# Reading an Antibody Interface on a Dabb Family Protein

## The target and its site

The target is a Dabb family protein from Propionibacteriales; the name is short for dimeric alpha/beta barrel. The binder is an antibody Fv, a heavy-chain and a light-chain variable domain. Residues are numbered sequentially along each chain shown, not by an antibody numbering scheme.

Target: MTAPHQAQPPLQHIVLLKFPQALTATDDAEMRAMVAGWPDAIGSMDELHFGGDLTGERTRGYQYLMFTVFADADTLASYVAHPAHQEFVAWLDARGCERLAFDYYLDESTRFA

Starting design: VH: QVQLVESGGGVVQPGRSLRLSCAASGFTFSKFDMHWVRQAPGKGLEWVAIIWSDGSNKYYADSVKGRFTISRDNSKNTLHLQMNSLRAEDTAIYYCARGKNDDMGPGWATYMDVWGQGTTVTVSS VL: QSVLTQPPSVSEAPRQRVTISCSGSSSNGGILLVNWYQQFPGKAPKLLIYYNSKRASGVSDRFSGSKSGTSASLAISGLQSEDEAYYYCAAGVYNENKVVFGGGTKLTVL

Predicted starting complex, target first:
């Protein structure tokens, strides 16, 4: 028997993308269109931001950042398993994309403003 | 063809050591996390350890932590399991397995898509 | 500590459908992403389903997976004698990069 449900803080999930070469304008548009469709297709994210780096400085070759917030670990797991997300992962793999993921709880110990 | 072949199993006395190896072929070994999974006679599968693709991180089941060391040599496409202070309950078939995740997800989103045929370790006095 | 519970055995007649359950038992609600493995006696395990419901390459569409809350299921339709095997669920442990297997379920085709 488990203890009564205990709400977990939201999960911040950040992923940086590094392509071996800069994407063509066509590929960039296709990528952005896939992500733009996620709120309707997946629907489980509290926040979704996706953008390219402005300066190209001190990025160690990473060119894009995806910023997501999930209510809990179950919601993040549903996102990972979702067909639209898996299609995106395959799209990245086909282009040799390297990824860096970074997660933390979004609570008073990490949110200062 | 993607293939994993384990070796190094045998019969040893309790308290002794044994080193298992797993030879990988048919894929870019250095791009994949690797696991060891064991199965005692007549029992189910028990996860043993994982090593990340670049060797930077290693994680172990509580039952083997402190006694077993997972390692890899990406230049030779080999995975290893050093087993020290062996106990009778370590008797099992040991499988190596190729780990996958999508690198967009958290580290616990792992699964094992290719398995070797196993090597048998028997610990008896 | 995470534990995955499966029934020790299930059986069903040929051409029928069977489900095999896998439930999480932990203080944080259990399993998040479930994978399913098939193992014939004397053989290595083989991946069937990953990420709750996605079929591995070459796996028949007679095999399907689902998850609801802390419980997951493997369904096999159109049962054939060659489906007789052991089936294991597995999941990564949340935030720990560890894996846990269920105890396994022996499927008998009557």
């Amino acid at each position: 028997m488990t203890a009564p449900h205990q709400a977990q803080p939201p999960l911040q999930h950040i992923v940086l993308l590094k392509f071996p070469q800069a994407l063509t304008a066509t590929d960039d548009a296709e990528m952005r269109a896939m992500v733009a469709g996620w709120p309707d297709a997946i629907g489980s994210m509290d926040e979704l931001h996706f953008g390219g780096d402005l300066t190209g400085e001190r990025t160690r070759g990473y060119q894009y950042l995806m910023f997501t917030v999930f209510a809990d670990a179950d919601t993040l797991a549903s996102y990972v398993a979702h067909p639209a997300h898996q299609e995106f992962v395959a799209w990245l793999d086909a282009r040799g994309c390297e990824r860096l993921a970074f997660d933390y709880y979004l609570d008073e110990s990490t949110r200062f403003a | 063809q993607v293939q994993l072949v384990e070796s190094g199993g045998g019969v040893v006395q309790p308290g002794r050591s044994l080193r298992l190896s797993c030879a990988a072929s048919g894929f870019t070994f250095s791009k994949f996390d690797m696991h060891w999974v064991r199965q005692a006679p007549g029992k189910g599968l028990e996860w043993v350890a994982i090593i990340w693709s670049d060797g930077s991180n290693k994680y172990y089941a509580d039952s083997v932590k402190g006694r077993f060391t997972i390692s890899r040599d990406n230049s030779k496409n080999t995975l290893h399991l050093q087993m020290n202070s062996l106990r009778a309950e370590d008797t099992a078939i040991y499988y190596c397995a190729r780990g996958k995740n999508d690198d967009m997800g958290p580290g616990w989103a792992t699964y094992m898509d290719v398995w070797g045929q196993g090597t048998t370790v028997t610990v008896s006095s | 500590q995470s534990v995955l519970t499966q029934p020790p055995s299930v059986s069903e007649a040929p051409r029928q459908r069977v489900t095999i359950s896998c439930s999480g038992s932990s203080s944080n609600g259990g399993i998040l992403l479930v994978n399913w493995y098939q193992q014939f006696p004397g053989k290595a395990p083989k991946l069937l389903i990953y990420y709750n419901s996605k079929r591995a390459s070459g796996v028949s569409d007679r095999f399907s997976g689902s998850k609801s809350g802390t419980s997951a299921s493997l369904a096999i339709s159109g049962l054939q004698s060659e489906d007789e095997a052991y089936y294991y669920c597995a999941a990564g442990v949340y935030n720990e990069n560890k894996v846990v297997f269920g105890g396994g379920t022996k499927l008998t085709v009557l």

The site combines helices and strands. Target residues Leu76, Ala77, Val80, Ala81 and Val89 give the helical side a largely greasy surface, with polar Gln86 among them. His13, Val15, Arg99 and Tyr105 lie on strands. In the starting model, heavy-chain Met104 reaches into the greasy part, heavy-chain Asp102 meets Gln86 and Arg99, and the light chain covers the region from Ala73 to Ala81.

Both the structures and the rankings below are computed at the binding interface, not measured. Whether any of these designs truly binds is unknown. Each candidate is compared with the best design so far, and its swaps are kept only if it ranks better.

## Light-chain CDR-L3 beside Tyr105

The first candidate carries two light-chain swaps, Y94H and N95D. It ranks better and becomes the best design so far. Tyr94 sits against target Ala73 and Tyr105 and hydrogen-bonds to Tyr105; His94 keeps that bond and the Ala73 contact. Asn95 makes only slight contact with Tyr105, whereas Asp95 forms a hydrogen bond to it. Elsewhere, heavy-chain Lys31 gains a salt bridge with target Glu98, while heavy-chain Asp102 loses its hydrogen bond to Gln86. The added polar contacts may explain the gain, but the two swaps are not separated.

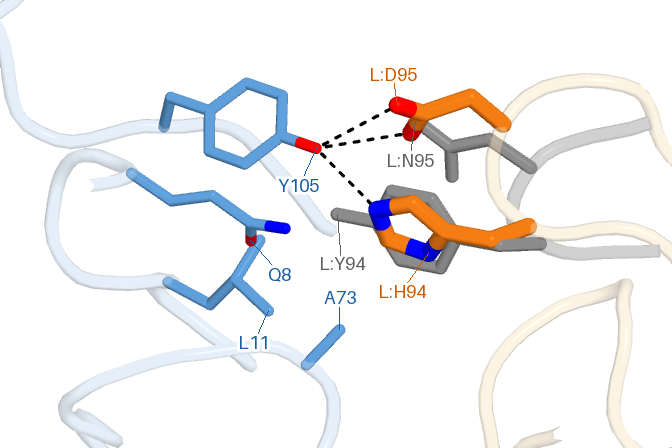
Light-chain Y94H and N95D near target Ala73 and Tyr105, with the old side chains in gray, the new ones in orange and the target's residues in blue. In every panel, a dashed line is a polar contact in that particular model; only those that persist from model to model count as bonds in the text.

## Heavy-chain CDR-H3 around Asp102

The next candidate combines heavy-chain D102Y and G105Q with light-chain H94F. The calculation strongly disfavors it, so the best design so far stands. Before the swaps, Asp102 rests on target Val89 and its backbone hydrogen-bonds to Arg99, Gly105 only grazes the target, and His94 touches Ala73 and bonds to Tyr105. Afterward, the model cannot place any of the three new residues with confidence. Phe94 cannot offer histidine's side-chain hydrogen bond, but how much each swap contributes is unresolved.

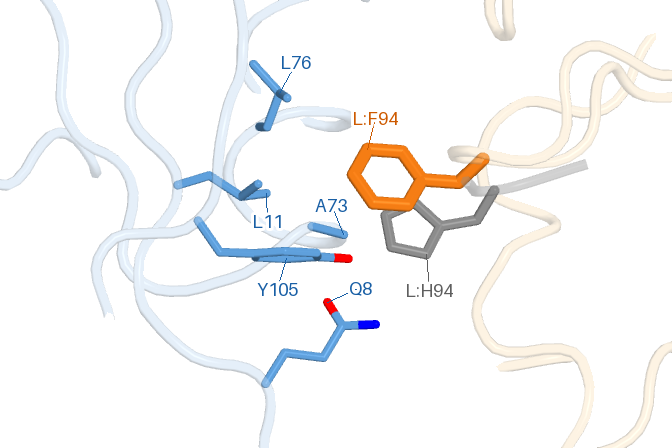
Light-chain H94F, shown with target Ala73, Leu76 and Tyr105.

Three heavy-chain swaps come next: G99A, K100N and D103G. Together they are predicted to be beneficial, and all three are carried forward. Neither position 99 nor position 100 has a steady target contact before or after. Asp103 lies against target Arg99, and Gly103 leaves only a faint contact there. Meanwhile, the unchanged Asp102 regains its hydrogen bond to Gln86. A smaller residue at 103 may let the loop settle better, though the contacts do not prove it.

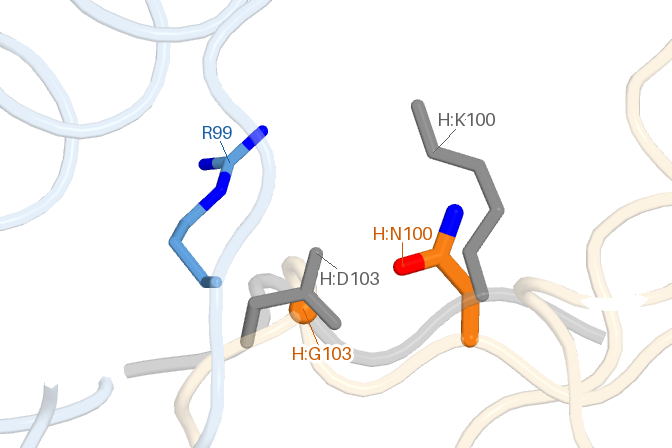
Heavy-chain D103G and K100N, shown with target Arg99.

Another heavy-chain set follows: D102F, G103N and A109D. This candidate ranks far worse and is set aside. Asp102 had been hydrogen-bonding to Gln86, resting on Val89 and making a backbone hydrogen bond to Arg99; Gly103 and Ala109 had only marginal contacts. None of the replacements is confidently placed. Phenylalanine lacks aspartate's charge and polarity, a plausible handicap beside Gln86 and Arg99, but the other two swaps could also contribute.

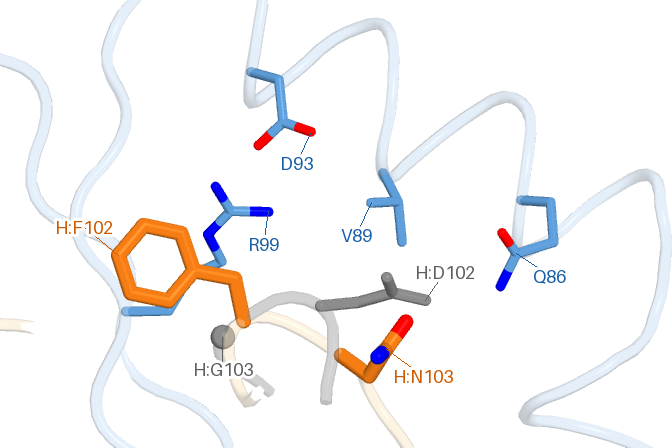
Heavy-chain D102F and G103N, with the variant laid onto the earlier design's pose near target Gln86, Val89 and Arg99.

## Light-chain CDR-L3 beside Ala73

This candidate joins heavy-chain F32Y to light-chain Y50Q and H94L. It is favored by the calculation, and its three swaps join the best design so far. Heavy-chain position 32 has no steady target contact in either form, and light-chain position 50 goes from a slight touch on Gln86 to none. Leu94 keeps the contact with Ala73 that His94 had. Light-chain Leu32 loses its contact with Ala77. Leucine's nonpolar side chain suits alanine, but the contacts do not really account for the improvement.

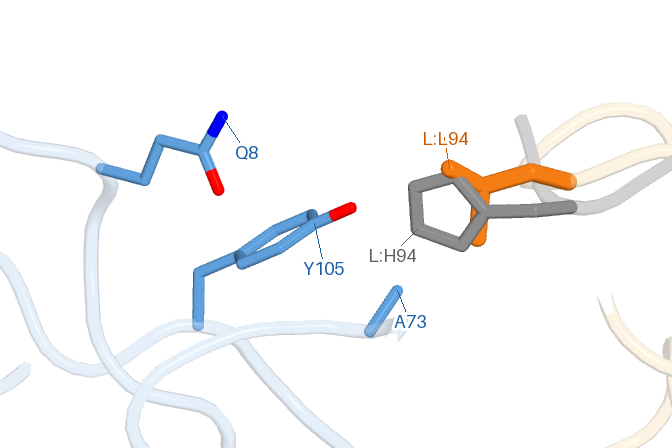
Light-chain H94L, shown with target Ala73 and Tyr105.

Heavy-chain G103W and light-chain L94S are paired next. The result is predicted to be strongly deleterious, and neither swap is kept. Gly103 barely meets Arg99 and Leu100, while Leu94 rests on Ala73; neither replacement has a confident position. Tryptophan is far bulkier than glycine, and serine gives up leucine's greasy surface. Either change could hurt, and this pair cannot say which matters more.

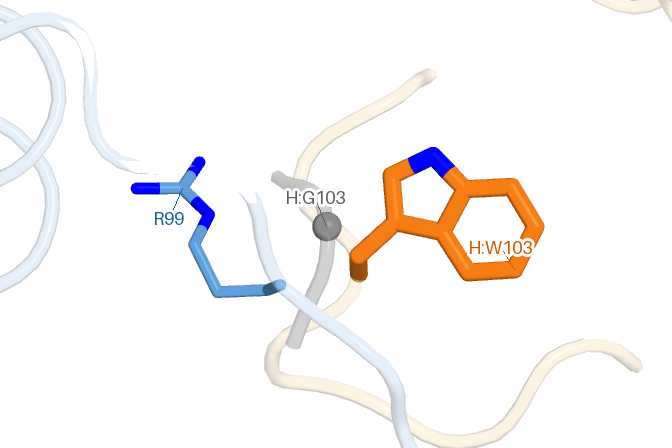
Heavy-chain G103W, shown with target Arg99.

## Both chains across the helical face

Heavy-chain D102I appears here with light-chain L32V and N52Y. This candidate ranks far worse, leaving the best design so far unchanged. The swaps replace Asp102, with its contacts to Gln86, Val89 and Arg99; Leu32, which lies against Ala73 and Asp74; and Asn52, which only brushes Ala81. The model places none of the new side chains confidently. Isoleucine cannot supply aspartate's charge, which may contribute, but the loss cannot be pinned on one position.

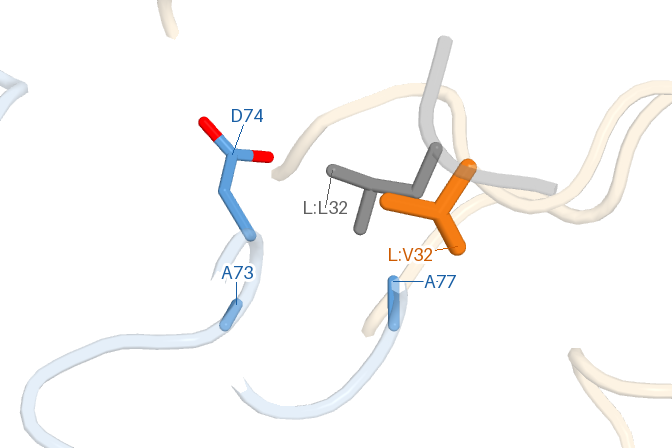
Light-chain L32V, shown with target Ala73, Asp74 and Ala77.

## Heavy-chain CDR-H3 around Met104

The next candidate has heavy-chain M104S with light-chain L33I and Q50E. The calculation disfavors it by a wide margin. Met104 touches Val15, His85, Phe88, Val89 and Arg99, and its backbone hydrogen-bonds to His13. Ser104 retains only that backbone bond. Ile33 keeps Leu33's contact with Ala77 but loses Val80, and position 50 has no steady contact either way. The whole pose shifts: heavy-chain Trp108 leaves Leu76 and Ala77 for target Asp103, and light-chain Asn52 gains a hydrogen bond to Asp74. Serine is small and polar, so lost greasy contact is a likely part of the penalty.

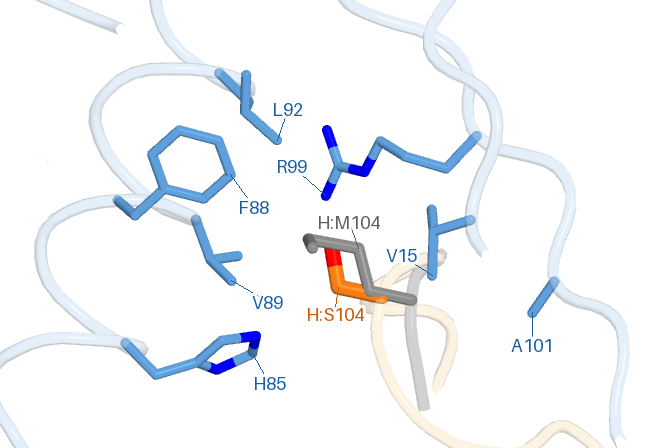
Heavy-chain M104S, shown with target Val15, His85, Phe88, Val89 and Arg99.

Heavy-chain M104W and P106L now combine with light-chain L94I. The candidate ranks worse, though not by the widest margins seen above, and is not adopted. Trp104 keeps Met104's side-chain contacts, adds Leu92, and hydrogen-bonds to His85, but the backbone bond to His13 is gone. Leu106 has only a weak hold on Leu76, where Pro106 sat firmly, and Ile94 loses the steady contact with Ala73. More contact at 104 evidently does not rescue the set; the losses at the other two positions may outweigh it.

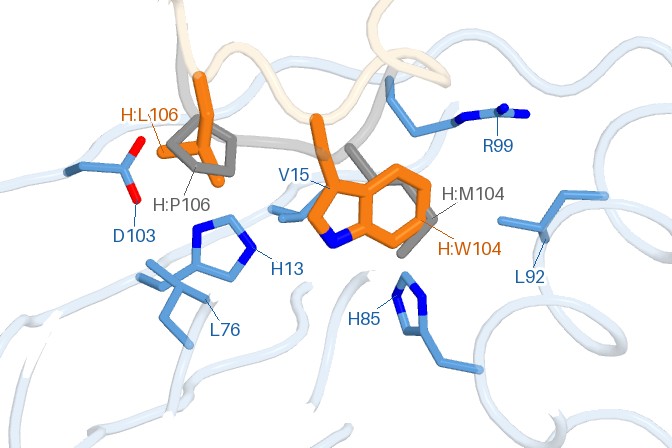
Heavy-chain M104W and P106L, shown with target His13, Val15, Leu76 and His85.

Three neighboring heavy-chain swaps follow: M104D, G105L and P106L. They are predicted to be strongly deleterious together, and the best design so far remains. Asp104 touches only His13, giving up Met104's broad contacts and its backbone hydrogen bond. Leu105 gains Leu100, while Leu106 loses Pro106's contact with Leu76. On the light chain, Asp95 no longer rests on Tyr105. A charged side chain is a poor match for the greasy surroundings of 104, which probably contributes.

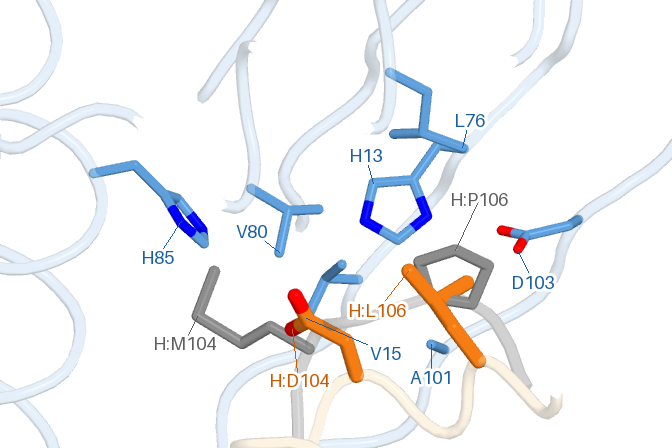
Heavy-chain M104D and P106L, shown with target His13, Val15, Leu76 and Val80.

## Light-chain CDR-L1 and CDR-L2 over the helices

Two light-chain swaps, L32E and Y51F, make up this candidate. It ranks worse and is not carried forward. Leu32 lies on Ala73 and Asp74; Glu32 lies on Ala73 and Ala77 instead. Tyr51 contacts Val80 and Ala81, and Phe51 keeps only Val80. Glutamate and Asp74 are both negatively charged, so repulsion could explain the lost contact, though Y51F may share the cost.

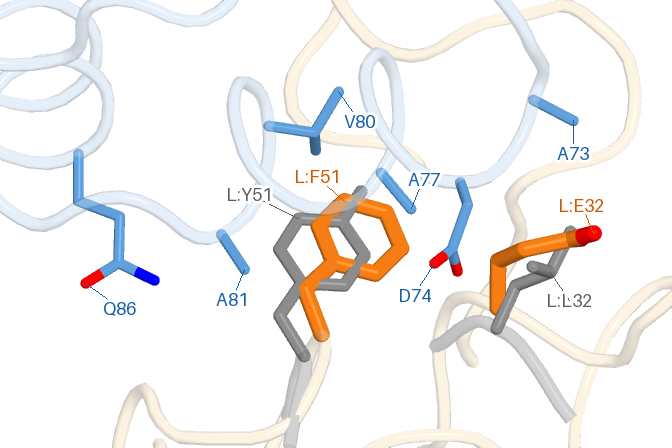
Light-chain L32E and Y51F, shown with target Ala73, Asp74, Val80 and Ala81.

## Heavy-chain CDR-H1 at Glu98

Heavy-chain K31T is paired with light-chain L33I. The pair ranks far worse, so both are dropped. Lys31 rests against target Glu98, and Thr31 has no steady contact. Ile33 keeps both of Leu33's partners, Ala77 and Val80. Losing a positive charge beside Glu98 is a reasonable explanation, but the contacts cannot rule out a cost from isoleucine.

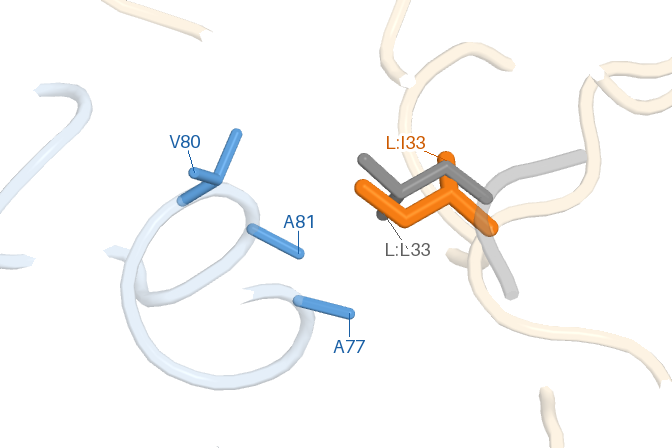
Light-chain L33I, shown with target Ala77, Val80 and Ala81.

With heavy-chain K31R and P106A together, the prediction is again worse, and the best design so far holds. Arg31 keeps the contact with Glu98 and adds a salt bridge. Ala106, however, loses Pro106's contact with Leu76. Met104 also loses its backbone bond to His13 and its contacts with Val15 and Phe88, though it and Trp108 both gain Val80. Alanine's smaller side chain may leave the Leu76 contact unfilled, and the salt bridge does not make up the difference.

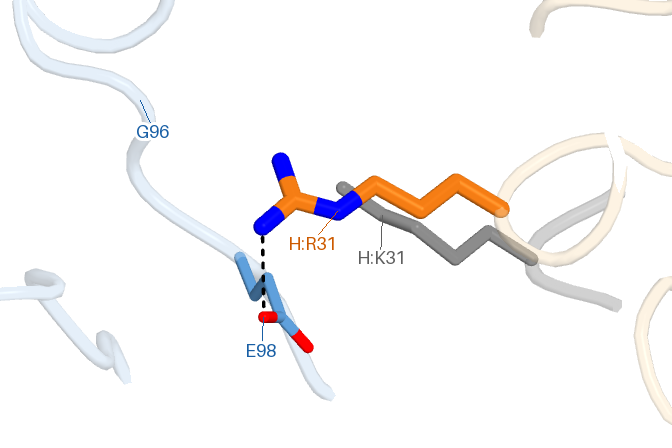
Heavy-chain K31R, shown with target Gly96 and Glu98.

Heavy-chain K31Y and D102S form the next candidate, which the calculation disfavors heavily. It is not kept. Tyr31 still touches Glu98, but Ser102 has only a trace of contact with Arg99; the links to Gln86 and Val89 vanish. Serine is polar but uncharged and smaller than aspartate, which may explain much of the loss. Tyrosine's missing positive charge could add to it.

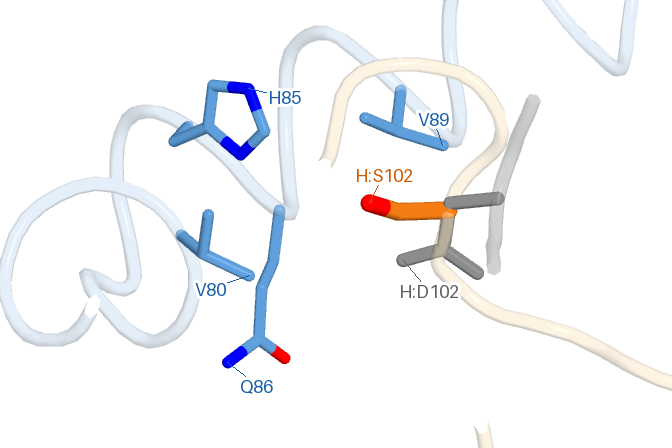
Heavy-chain D102S, shown with target Val80, Gln86 and Val89.

## The light-chain surface as a whole

Three light-chain swaps arrive together: L33Y, K54Y and D95R. This candidate ranks far worse and leaves the best design so far in place. Tyr33 gains side-chain hydrogen bonds to the backbone of Ala73 and Ala77, but loses Val80. Tyr54 exchanges Lys54's hydrogen bond to Gln86 for contacts with Ala77 and Ala81. Arg95 loses Asp95's hydrogen bond to Tyr105. The pose shifts, and heavy-chain Trp108 leaves Leu76 and Ala77. Reversing the charge at 95 may matter, but three swaps and a moved pose prevent a clear assignment.

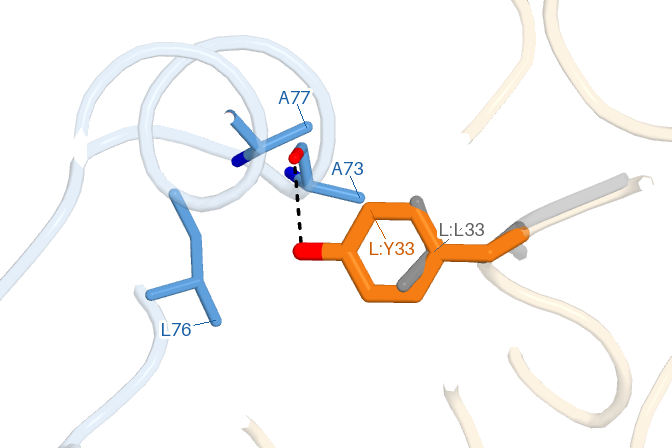
Light-chain L33Y, with the old binder laid onto the new pose near target Ala73, Leu76 and Ala77.

## The assembled interface

The overall best is the design reached with heavy-chain F32Y and light-chain Y50Q and H94L, built on the two earlier improvements. It ranks far better than the starting design, and its predicted interface is moderately confident.

Final design: VH: QVQLVESGGGVVQPGRSLRLSCAASGFTFSKYDMHWVRQAPGKGLEWVAIIWSDGSNKYYADSVKGRFTISRDNSKNTLHLQMNSLRAEDTAIYYCARANNDGMGPGWATYMDVWGQGTTVTVSS VL: QSVLTQPPSVSEAPRQRVTISCSGSSSNGGILLVNWYQQFPGKAPKLLIQYNSKRASGVSDRFSGSKSGTSASLAISGLQSEDEAYYYCAAGVLDENKVVFGGGTKLTVL

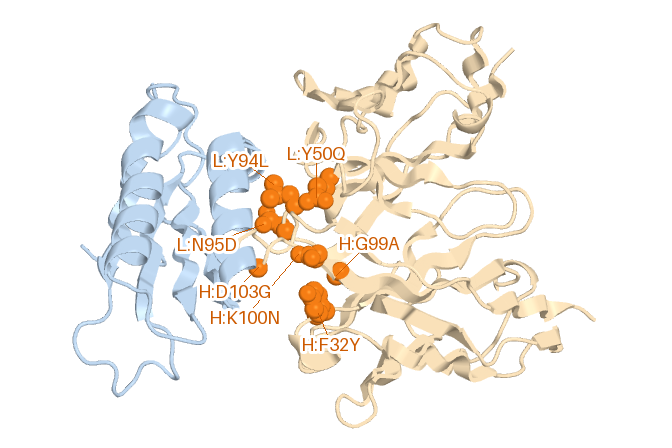
The whole final complex, with the target in pale blue, the binder in pale orange and the side chains that differ from the start as orange spheres.

## What this target wants from a binder

The predictions favor keeping aspartate at heavy-chain 102, where it meets Gln86, Val89 and Arg99. Tyrosine, phenylalanine, isoleucine and serine there all appear in candidates that rank far worse, though always beside other swaps. At heavy-chain 104, they favor methionine against the greasy patch around Val15, Phe88 and Val89. Serine and aspartate lose most of that contact; tryptophan keeps it, yet its set still ranks worse.

Around these anchors, the favored choices are proline at heavy-chain 106, against Leu76, and glycine at 103, where asparagine and tryptophan both occur in poor candidates. Lysine at heavy-chain 31 suits Glu98. Arginine also makes that contact, so its value remains open because it was paired with P106A.

On the light chain, the predictions favor leucine at 32 and 33 over the helices, tyrosine at 51, lysine at 54 near Gln86, and aspartate at 95 beside Tyr105. Position 94 is subtler: histidine and then leucine occur in improving sets, while phenylalanine, serine and isoleucine occur in poorer ones, so greasiness alone is not the rule.

What to avoid, then, is removing charge or polarity at heavy-chain 102, putting small polar or charged residues at 104, adding bulk at 103, and reversing the charge at light-chain 95. Because every candidate combines swaps, these are working preferences; single swaps would be needed to separate their effects.